# Designing an antibody Fv against a DUF5659 domain-containing protein from Katanobacteria

Target sequence: MRDTNKKYETQNLNLAGALHTKGCTLIDFTKNPDSKITFIFDHYVDCKEYEKQWLLNTLEVKAFEYSQSLKLMKGVLYGDR

Starting Fv, with each chain numbered sequentially: VH: EVQLVESGGGLVQPGGSLRLSCAASEFTLSDYQMSWVRQAPGKGLEWVSVIFPSGNTFYADSVKGRFTISRDSSKNTLYLQMNSLRAEDTAVYYCARYEYGLALDYWGQGTLVTVSS VL: DIQMTQPPSPLFASVGDRVTITCRASQSISKNLAWYQQKPGKAPKLLIYKASTLQSGVPSRFSGSGSETEFTLTISSLQPDDFATYYCQQVYMPLLTFGQGTKVEIK

In silico complex, binder last:
Amino acid sequence: MRDTNKKYETQNLNLAGALHTKGCTLIDFTKNPDSKITFIFDHYVDCKEYEKQWLLNTLEVKAFEYSQSLKLMKGVLYGDR
Amino acid sequence: EVQLVESGGGLVQPGGSLRLSCAASEFTLSDYQMSWVRQAPGKGLEWVSVIFPSGNTFYADSVKGRFTISRDSSKNTLYLQMNSLRAEDTAVYYCARYEYGLALDYWGQGTLVTVSS
Amino acid sequence: DIQMTQPPSPLFASVGDRVTITCRASQSISKNLAWYQQKPGKAPKLLIYKASTLQSGVPSRFSGSGSETEFTLTISSLQPDDFATYYCQQVYMPLLTFGQGTKVEIK
């Protein structure tokens, strides 16, 4: 199952927070040589659709849920959580 | 068939240490999120720790600073190093595999840890 | 941390009954919810993931529903093999917490 699913990747912390809020599953993250984090999500097709909406400034999320998702993404970025 | 086999449980005194092992077969352990889940006698399931394919880890507050999850890719084996053991750590410890963030799809049969004077 | 709450155990039922087990999250988890079955002396077995998707090999009498904070596992016609304890788990964010379990016992 894992090898048959295309994964969505982004280094954009704010987009990663939005994807997580929309219900996309954060399945891993990696630290790149430049100290940026790559966030890795399942649900590639959904993530691409939300990315499109993000780029068009039409993606909507509930404010509190987004703040909690951002806290998680920042915790990944800065280590301990 | 995917299989997970825990070992290393036993009787240990409070303040002691124990290292649990979980041998995986039929999949590459380091490609998956792997968790330890424990169950005290007669009680419910309690998530303990996870290690991601990247090597990043998270711990339940009740074990943070005392337990360390790790793996050895050459042996396809997951570990849980348990230090400063307390009576409340008495439980059956399961290792389990996440199907990429969805759910724990394969579980071992568990290994019993008893912390008692 | 996200707390998962299940109704008090046990839940008494007879073979053939429709059984409904609920699970509530302390904050929205979208559909990031799994259900497990556990029998005494055995490891848990995955039944449902993403709130409503049936795991391969699980009988079709099991179904799941819900999203956000309220979730339900339903057994449409209880069979003798279904007397067990059922756990929900949120898989939305670490500390991947379980509910306390709901034991289904024979009436």
């Amino acid at each position: 199952m894992r090898d048959t699913n295309k994964k969505y990747e982004t280094q954009n912390l704010n987009l990663a927070g939005a994807l997580h809020t929309k219900g996309c599953t954060l399945i891993d993250f990696t630290k790149n040589p430049d100290s940026k984090i790559t966030f890795i999500f399942d649900h590639y097709v959904d993530c691409k659709e939300y990315e499109k909406q993000w780029l068009l400034n039409t993606l909507e999320v509930k404010a509190f849920e987004y703040s909690q998702s951002l806290k998680l993404m920042k915790g990944v970025l800065y280590g301990d959580r | 068939e995917v299989q997970l086999v825990e070992s290393g449980g036993g009787l240990v005194q409070p303040g002691g240490s124990l290292r649990l092992s979980c041998a995986a077969s039929e999949f590459t352990l380091s490609d998956y999120q792997m968790s330890w889940v424990r169950q005290a006698p007669g009680k419910g399931l309690e998530w303990v720790s996870v290690i991601f394919p990247s090597g990043n880890t998270f711990y339940a507050d009740s074990v943070k600073g005392r337990f360390t999850i790790s793996r050895d890719s050459s042996k396809n084996t997951l570990y849980l190093q348990m230090n400063s053991l307390r009576a409340e750590d008495t439980a059956v410890y399961y290792c389990a595999r996440y199907e990429y963030g969805l759910a724990l799809d394969y579980w071992g049969q568990g290994t019993l840890v008893t912390v008692s004077s | 941390d996200i707390q998962m709450t299940q109704p008090p155990s046990p839940l008494f039922a007879s073979v053939g009954d429709r059984v409904t087990i609920t699970c509530r999250a302390s904050q929205s988890i979208s559909k990031n919810l799994a259900w497990y079955q556990q029998k005494p002396g055995k490891a848990p077995k995955l039944l449902i993931y993403k709130a409503s998707t049936l795991q391969s090999g699980v009988p079709s009498r099991f179904s799941g529903s819900g999203s956000e904070t309220e979730f339900t596992l339903t057994i449409s016609s209880l069979q003798p093999d279904d007397f067990a304890t059922y756990y929900c788990q949120q898989v939305y964010m670490p500390l991947l917490t379980f509910g306390q379990g709901t034991k289904v016992e024979i009436k």

The structures and the effect of every sequence change are computed predictions, not measurements.

## The heavy-chain CDR-H2 region and light-chain CDR-L3

The first variant pairs heavy-chain F52Y with F58L, and it scores below the starting design, our incumbent. Originally, F52 rests against target I27 and D28, and F58 against target F29. The variant cannot be placed reliably on the target, so its contacts are unknown. Either the added hydroxyl or the lost ring could be responsible.

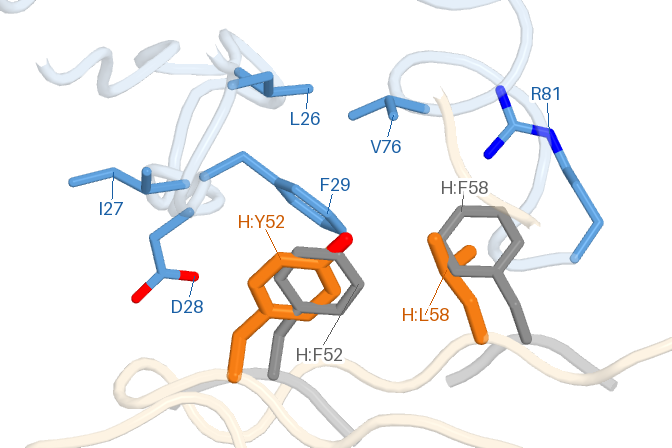
Heavy-chain F52Y and F58L near target I27, D28 and F29, with old side chains in gray, new ones in orange and target residues in blue. The close-ups each come from a single predicted structure, whose polar contacts are dashed; some don't hold up in repeat predictions, and the text doesn't count them.

Light-chain M93S alone also scores below the incumbent. M93 only grazes target H20, Q68 and L72, yet with serine the binding geometry becomes uncertain. A long, nonpolar side chain may matter here even when its contacts look light.

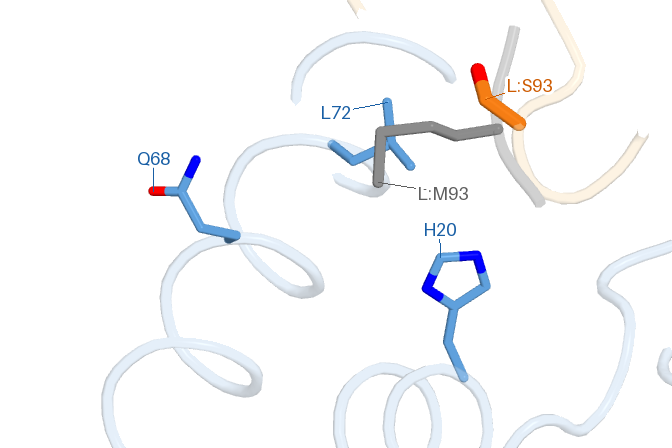
Light-chain M93S beside target H20, Q68 and L72.

With heavy-chain F52L and F58L, the design again scores below the incumbent and has no dependable placement. Both rings facing target I27 to F29 are gone. Sharing F58L with the first variant makes that mutation a suspect, though it is never tested alone.

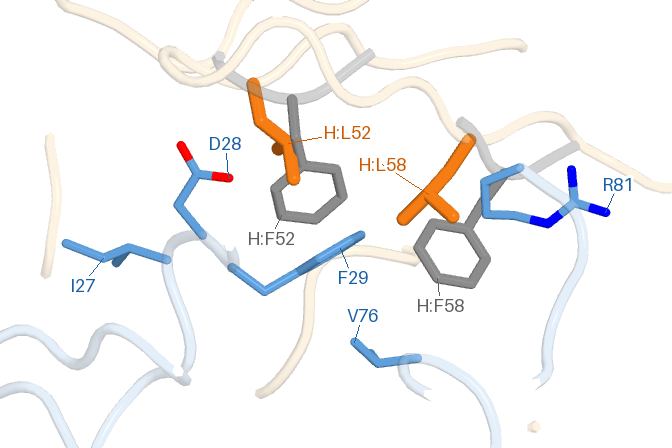
Heavy-chain F52L and F58L near target I27, D28 and F29.

Heavy-chain N56A scores below the incumbent on its own. N56 lies against target F29, and trimming it to a methyl group leaves the complex poorly defined. The amide probably helps seat this loop.

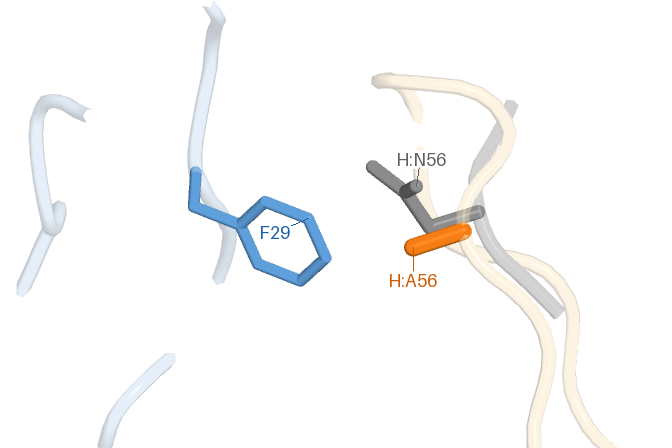
Heavy-chain N56A next to target F29.

Combining heavy-chain S54F with light-chain S30A gives a variant that scores below the incumbent, with no trustworthy arrangement. S54 hydrogen-bonds to target D28 and the backbone of F29, whereas S30 merely skims target K22 and G23. Phenylalanine is bulky and has no hydroxyl to offer, making S54F the likelier cause.

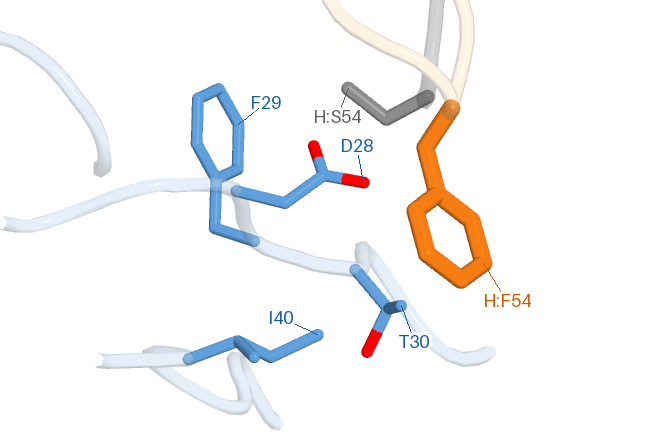
Heavy-chain S54F near target D28 and F29.

Heavy-chain F58E plus light-chain M93W scores below the incumbent too. One mutation replaces the ring beside target F29 with a charge, and the other brings a large, rigid ring toward target H20 and L72. Either could explain why the prediction fails to settle.

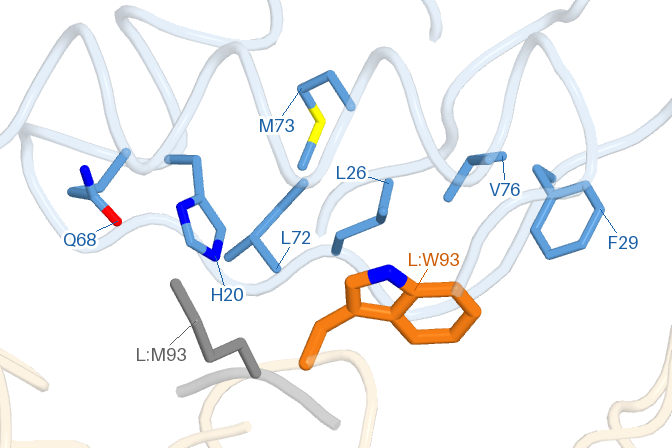
Light-chain M93W among target H20, Q68, L72 and M73.

## The light-chain loops by target H20

Light-chain Q27R with Y92F scores about level with the incumbent. Y92 hydrogen-bonds to target H20 and S69; F92 gives up those bonds but lies against H20 and G23. R27 brushes target E65, Q68 and S69, where glutamine brushed only Q68, and light-chain S28 loses its hold on E65. Tyrosine's bonds seem dispensable, unless arginine compensates. Neither mutation is kept.

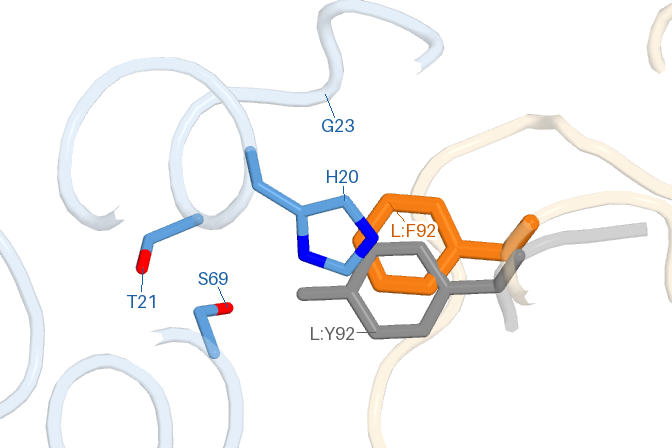
Light-chain Y92F near target H20, G23 and S69.

## The heavy-chain loops and the CDR3 region

Heavy-chain Y32D together with F52R scores below the incumbent, and no credible complex emerges. Y32 had leaned on target R2, and F52 on I27 and D28. Aspartate near R2 and arginine near D28 look complementary on paper, but charges may not repay the loss of two aromatic surfaces.

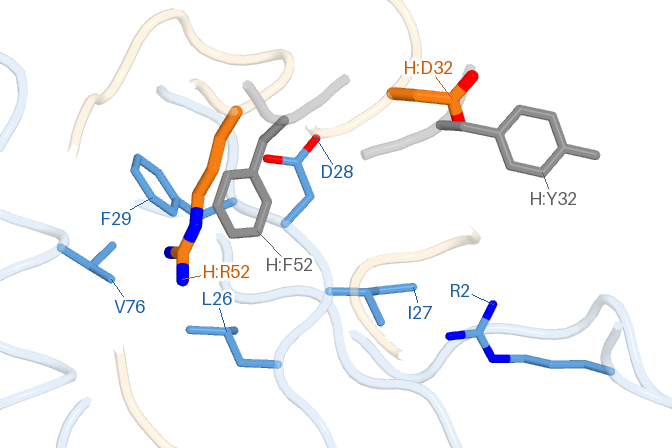
Heavy-chain Y32D and F52R near target R2, I27 and D28.

The next variant carries heavy-chain F52L, Y100D and L102R with light-chain L95K, and it scores above the incumbent. L52 contacts target D28 and F29, where phenylalanine met I27 and D28. D100 trades tyrosine's contacts with target R2 and I27 for a salt bridge to K7. K95 reaches the backbone of target R81 with a hydrogen bond, whereas leucine had no lasting contact. R102 gives up faint contacts with target T25, D42 and H43.

The new polar links may help, but no mutation can take individual credit. Leucine at 52 is evidently acceptable in this company, with F58 intact. All four mutations carry forward.

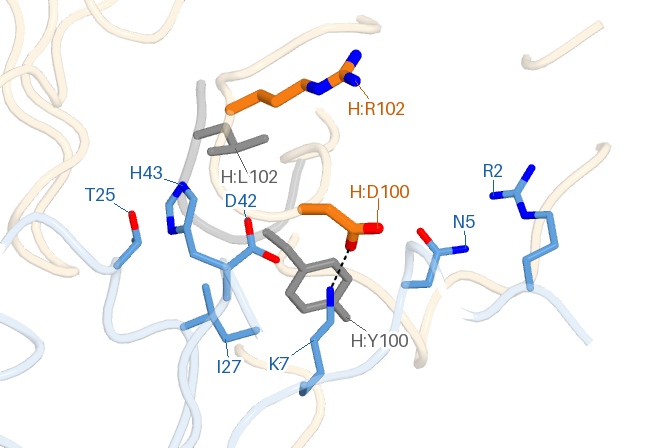
Heavy-chain Y100D and L102R near target R2, K7, I27 and D42.

Heavy-chain N56A and G101S, joined by light-chain M93S and K95L, score far below the new incumbent and leave the placement unresolved. In the incumbent, N56 hydrogen-bonds to the backbone of target F29, M93 nestles against H20 and L72, and K95 bonds to R81. G101 only skirts target I27 and D42. N56A and M93S each lost alone earlier, so the drop says little about the other two.

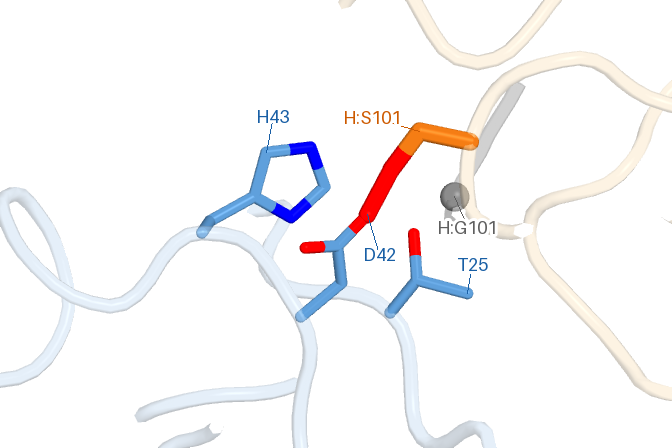
Heavy-chain G101S near target T25, D42 and H43.

## Light-chain CDR-L3, CDR-L1 and their heavy-chain neighbors

Light-chain Y92H, a single mutation, scores far above the incumbent and is adopted. Histidine keeps tyrosine's hydrogen bonds with target H20, adds contact with G23, and forms a backbone-to-backbone hydrogen bond with L26. Light-chain I2, Q27 and S30 also gain contacts with target L72, Q68 and G23, respectively. A smaller ring that can still hydrogen-bond plausibly lets the light chain sit closer.

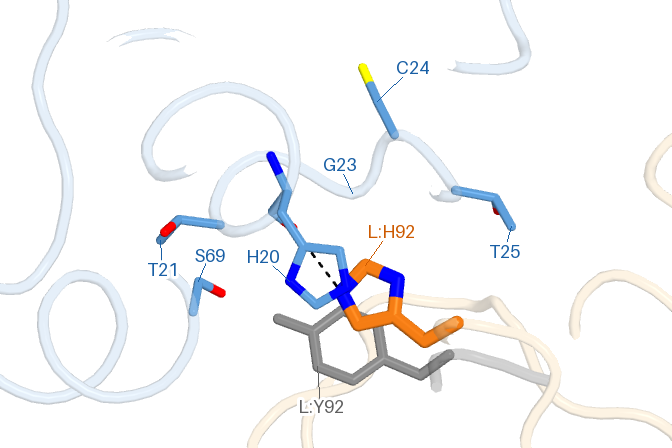
Light-chain Y92H beside target H20, G23 and C24.

A variant with heavy-chain P53L and F58Y and light-chain S28K and S30A scores far below the incumbent. L53 gains a backbone hydrogen bond to target D28, which proline hardly reached, and A30 keeps serine's contact with G23. K28 turns a simple contact with target E65 into a salt bridge, but sits near the like-charged K62. Y58 keeps target F29 but loses V76, and heavy-chain Q33 loses its bond to the I27 backbone. These costs may outweigh the new bonds.

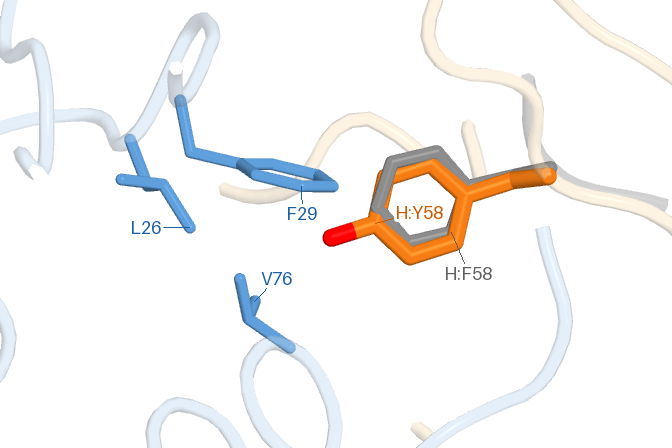
Heavy-chain F58Y near target L26, F29 and V76.

Heavy-chain N56A with light-chain H92Y scores far below the incumbent, and its position on the target is uncertain. It removes the amide that bonds to target F29 and restores the larger ring beside H20. Both directions were unfavorable in single-mutation comparisons.

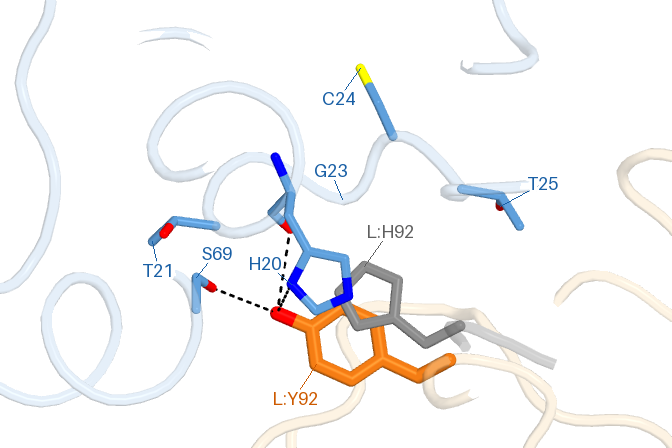
Light-chain H92Y beside target H20, G23 and C24.

The light-chain pair S30E and P94R also scores far below the incumbent. E30 still meets target G23 but brings negative charge near E65. R94 contacts target L72, where proline lay against L26. The binder shifts, and despite a new salt bridge from light-chain E68 to target K62, light-chain N32 and H92 lose hydrogen bonds to target T25 and the H20 backbone. Charge repulsion or the loss of proline's rigidity could drive the shift.

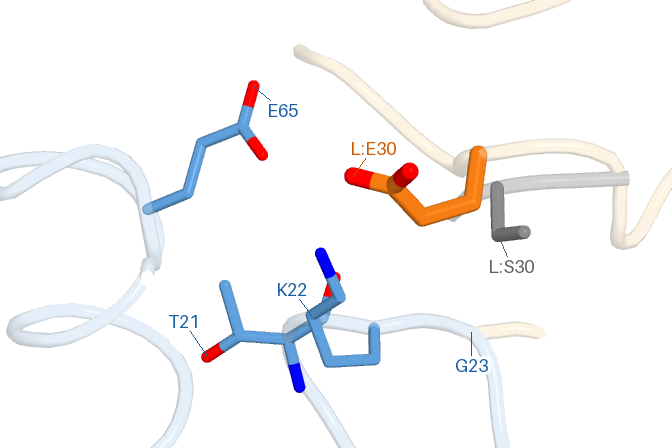
Light-chain S30E near target K22, G23 and E65.

## The heavy-chain loops and light-chain CDR-L1

Heavy-chain L52I, Y98H and G101P plus light-chain S28R score far below the incumbent, with no reliable geometry to inspect. L52 had contacted target D28 and F29, and S28 had contacted E65, while Y98 and G101 only grazed T25 and D42. Proline in place of glycine could distort CDR-H3, but the four effects cannot be separated.

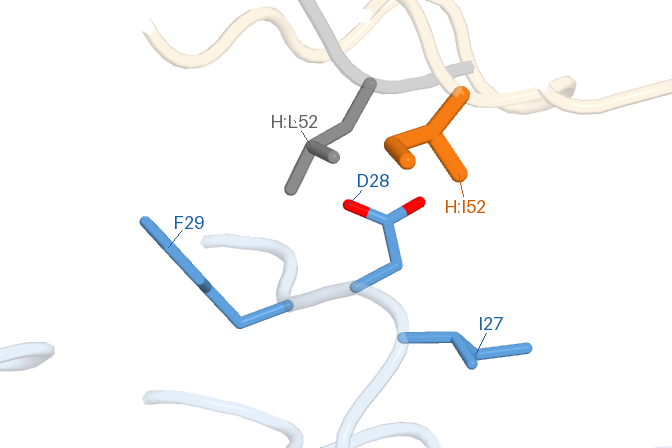
Heavy-chain L52I near target I27, D28 and F29.

Light-chain S30G scores above the incumbent and is kept. Serine pressed against target G23, while glycine only just reaches it, so the contacts do not explain the gain. Extra room or backbone freedom may suit this loop.

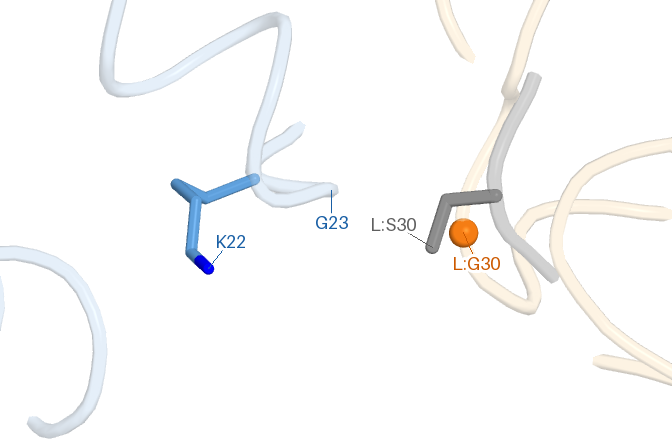
Light-chain S30G beside target K22 and G23.

Heavy-chain D100Y with light-chain S28Q scores above that incumbent and replaces it. The restored tyrosine exchanges the salt bridge to target K7 for contact with I27. Q28 lies against target E65 and hydrogen-bonds to it through the binder's backbone, where serine now made only glancing contact with T21 and E65. Light-chain Q27 gains a bond to target S69, while heavy-chain S54 loses its bond to the F29 backbone. The credit cannot be divided, but the K7 salt bridge is apparently not essential.

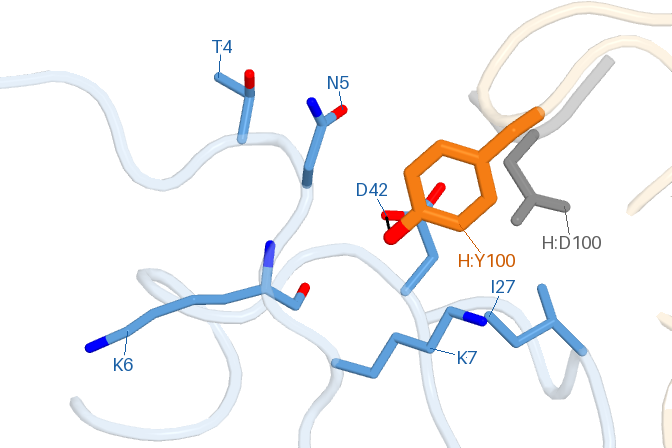
Heavy-chain D100Y near target K7, I27 and D42.

## The whole interface

The best design scores far above the start and has a confidently predicted interface. It carries heavy-chain F52L and L102R and light-chain S28Q, S30G, Y92H and L95K.

Final sequence: VH: EVQLVESGGGLVQPGGSLRLSCAASEFTLSDYQMSWVRQAPGKGLEWVSVILPSGNTFYADSVKGRFTISRDSSKNTLYLQMNSLRAEDTAVYYCARYEYGRALDYWGQGTLVTVSS VL: DIQMTQPPSPLFASVGDRVTITCRASQQIGKNLAWYQQKPGKAPKLLIYKASTLQSGVPSRFSGSGSETEFTLTISSLQPDDFATYYCQQVHMPKLTFGQGTKVEIK

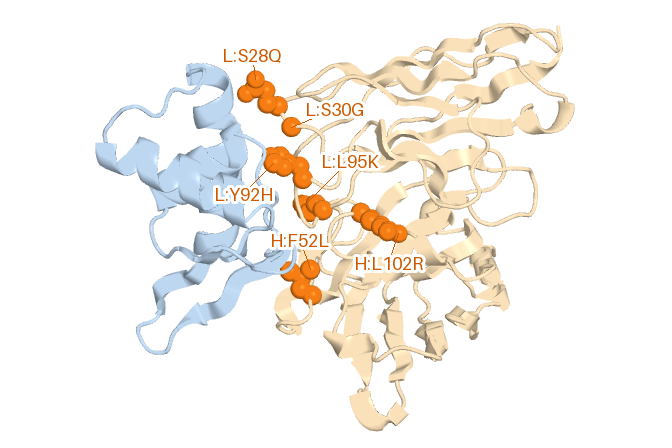
The final complex, with the target in pale blue, the binder in pale orange and side chains that differ from the start as orange spheres.

Around target H20 to L26, the predictions favor a compact, hydrogen-bonding ring at light-chain 92 and glycine at light-chain 30, both supported by single mutations. Light-chain 93 suits a long nonpolar side chain, with methionine finally touching target H20, L26, L72 and M73. Light-chain P94 contacts L26, N32 bonds to G23 and T25, and neutral glutamines at 27 and 28 meet the target helix from E65 to S69.

Along target I27 to F29, the predictions favor polar groups at heavy-chain Q33, S54 and N56, flanked by nonpolar surface from L52, F58 and Y100. F58 also reaches target V76 and R81, and heavy-chain K64 bonds to the R81 backbone.

The clearest things to avoid are shortening heavy-chain N56 or light-chain M93. Replacing heavy-chain F58 or adding charge at light-chain 28 or 30 also accompanies losses, though only in combination with other mutations. A new salt bridge alone is a poor guide to predicted binding on this target.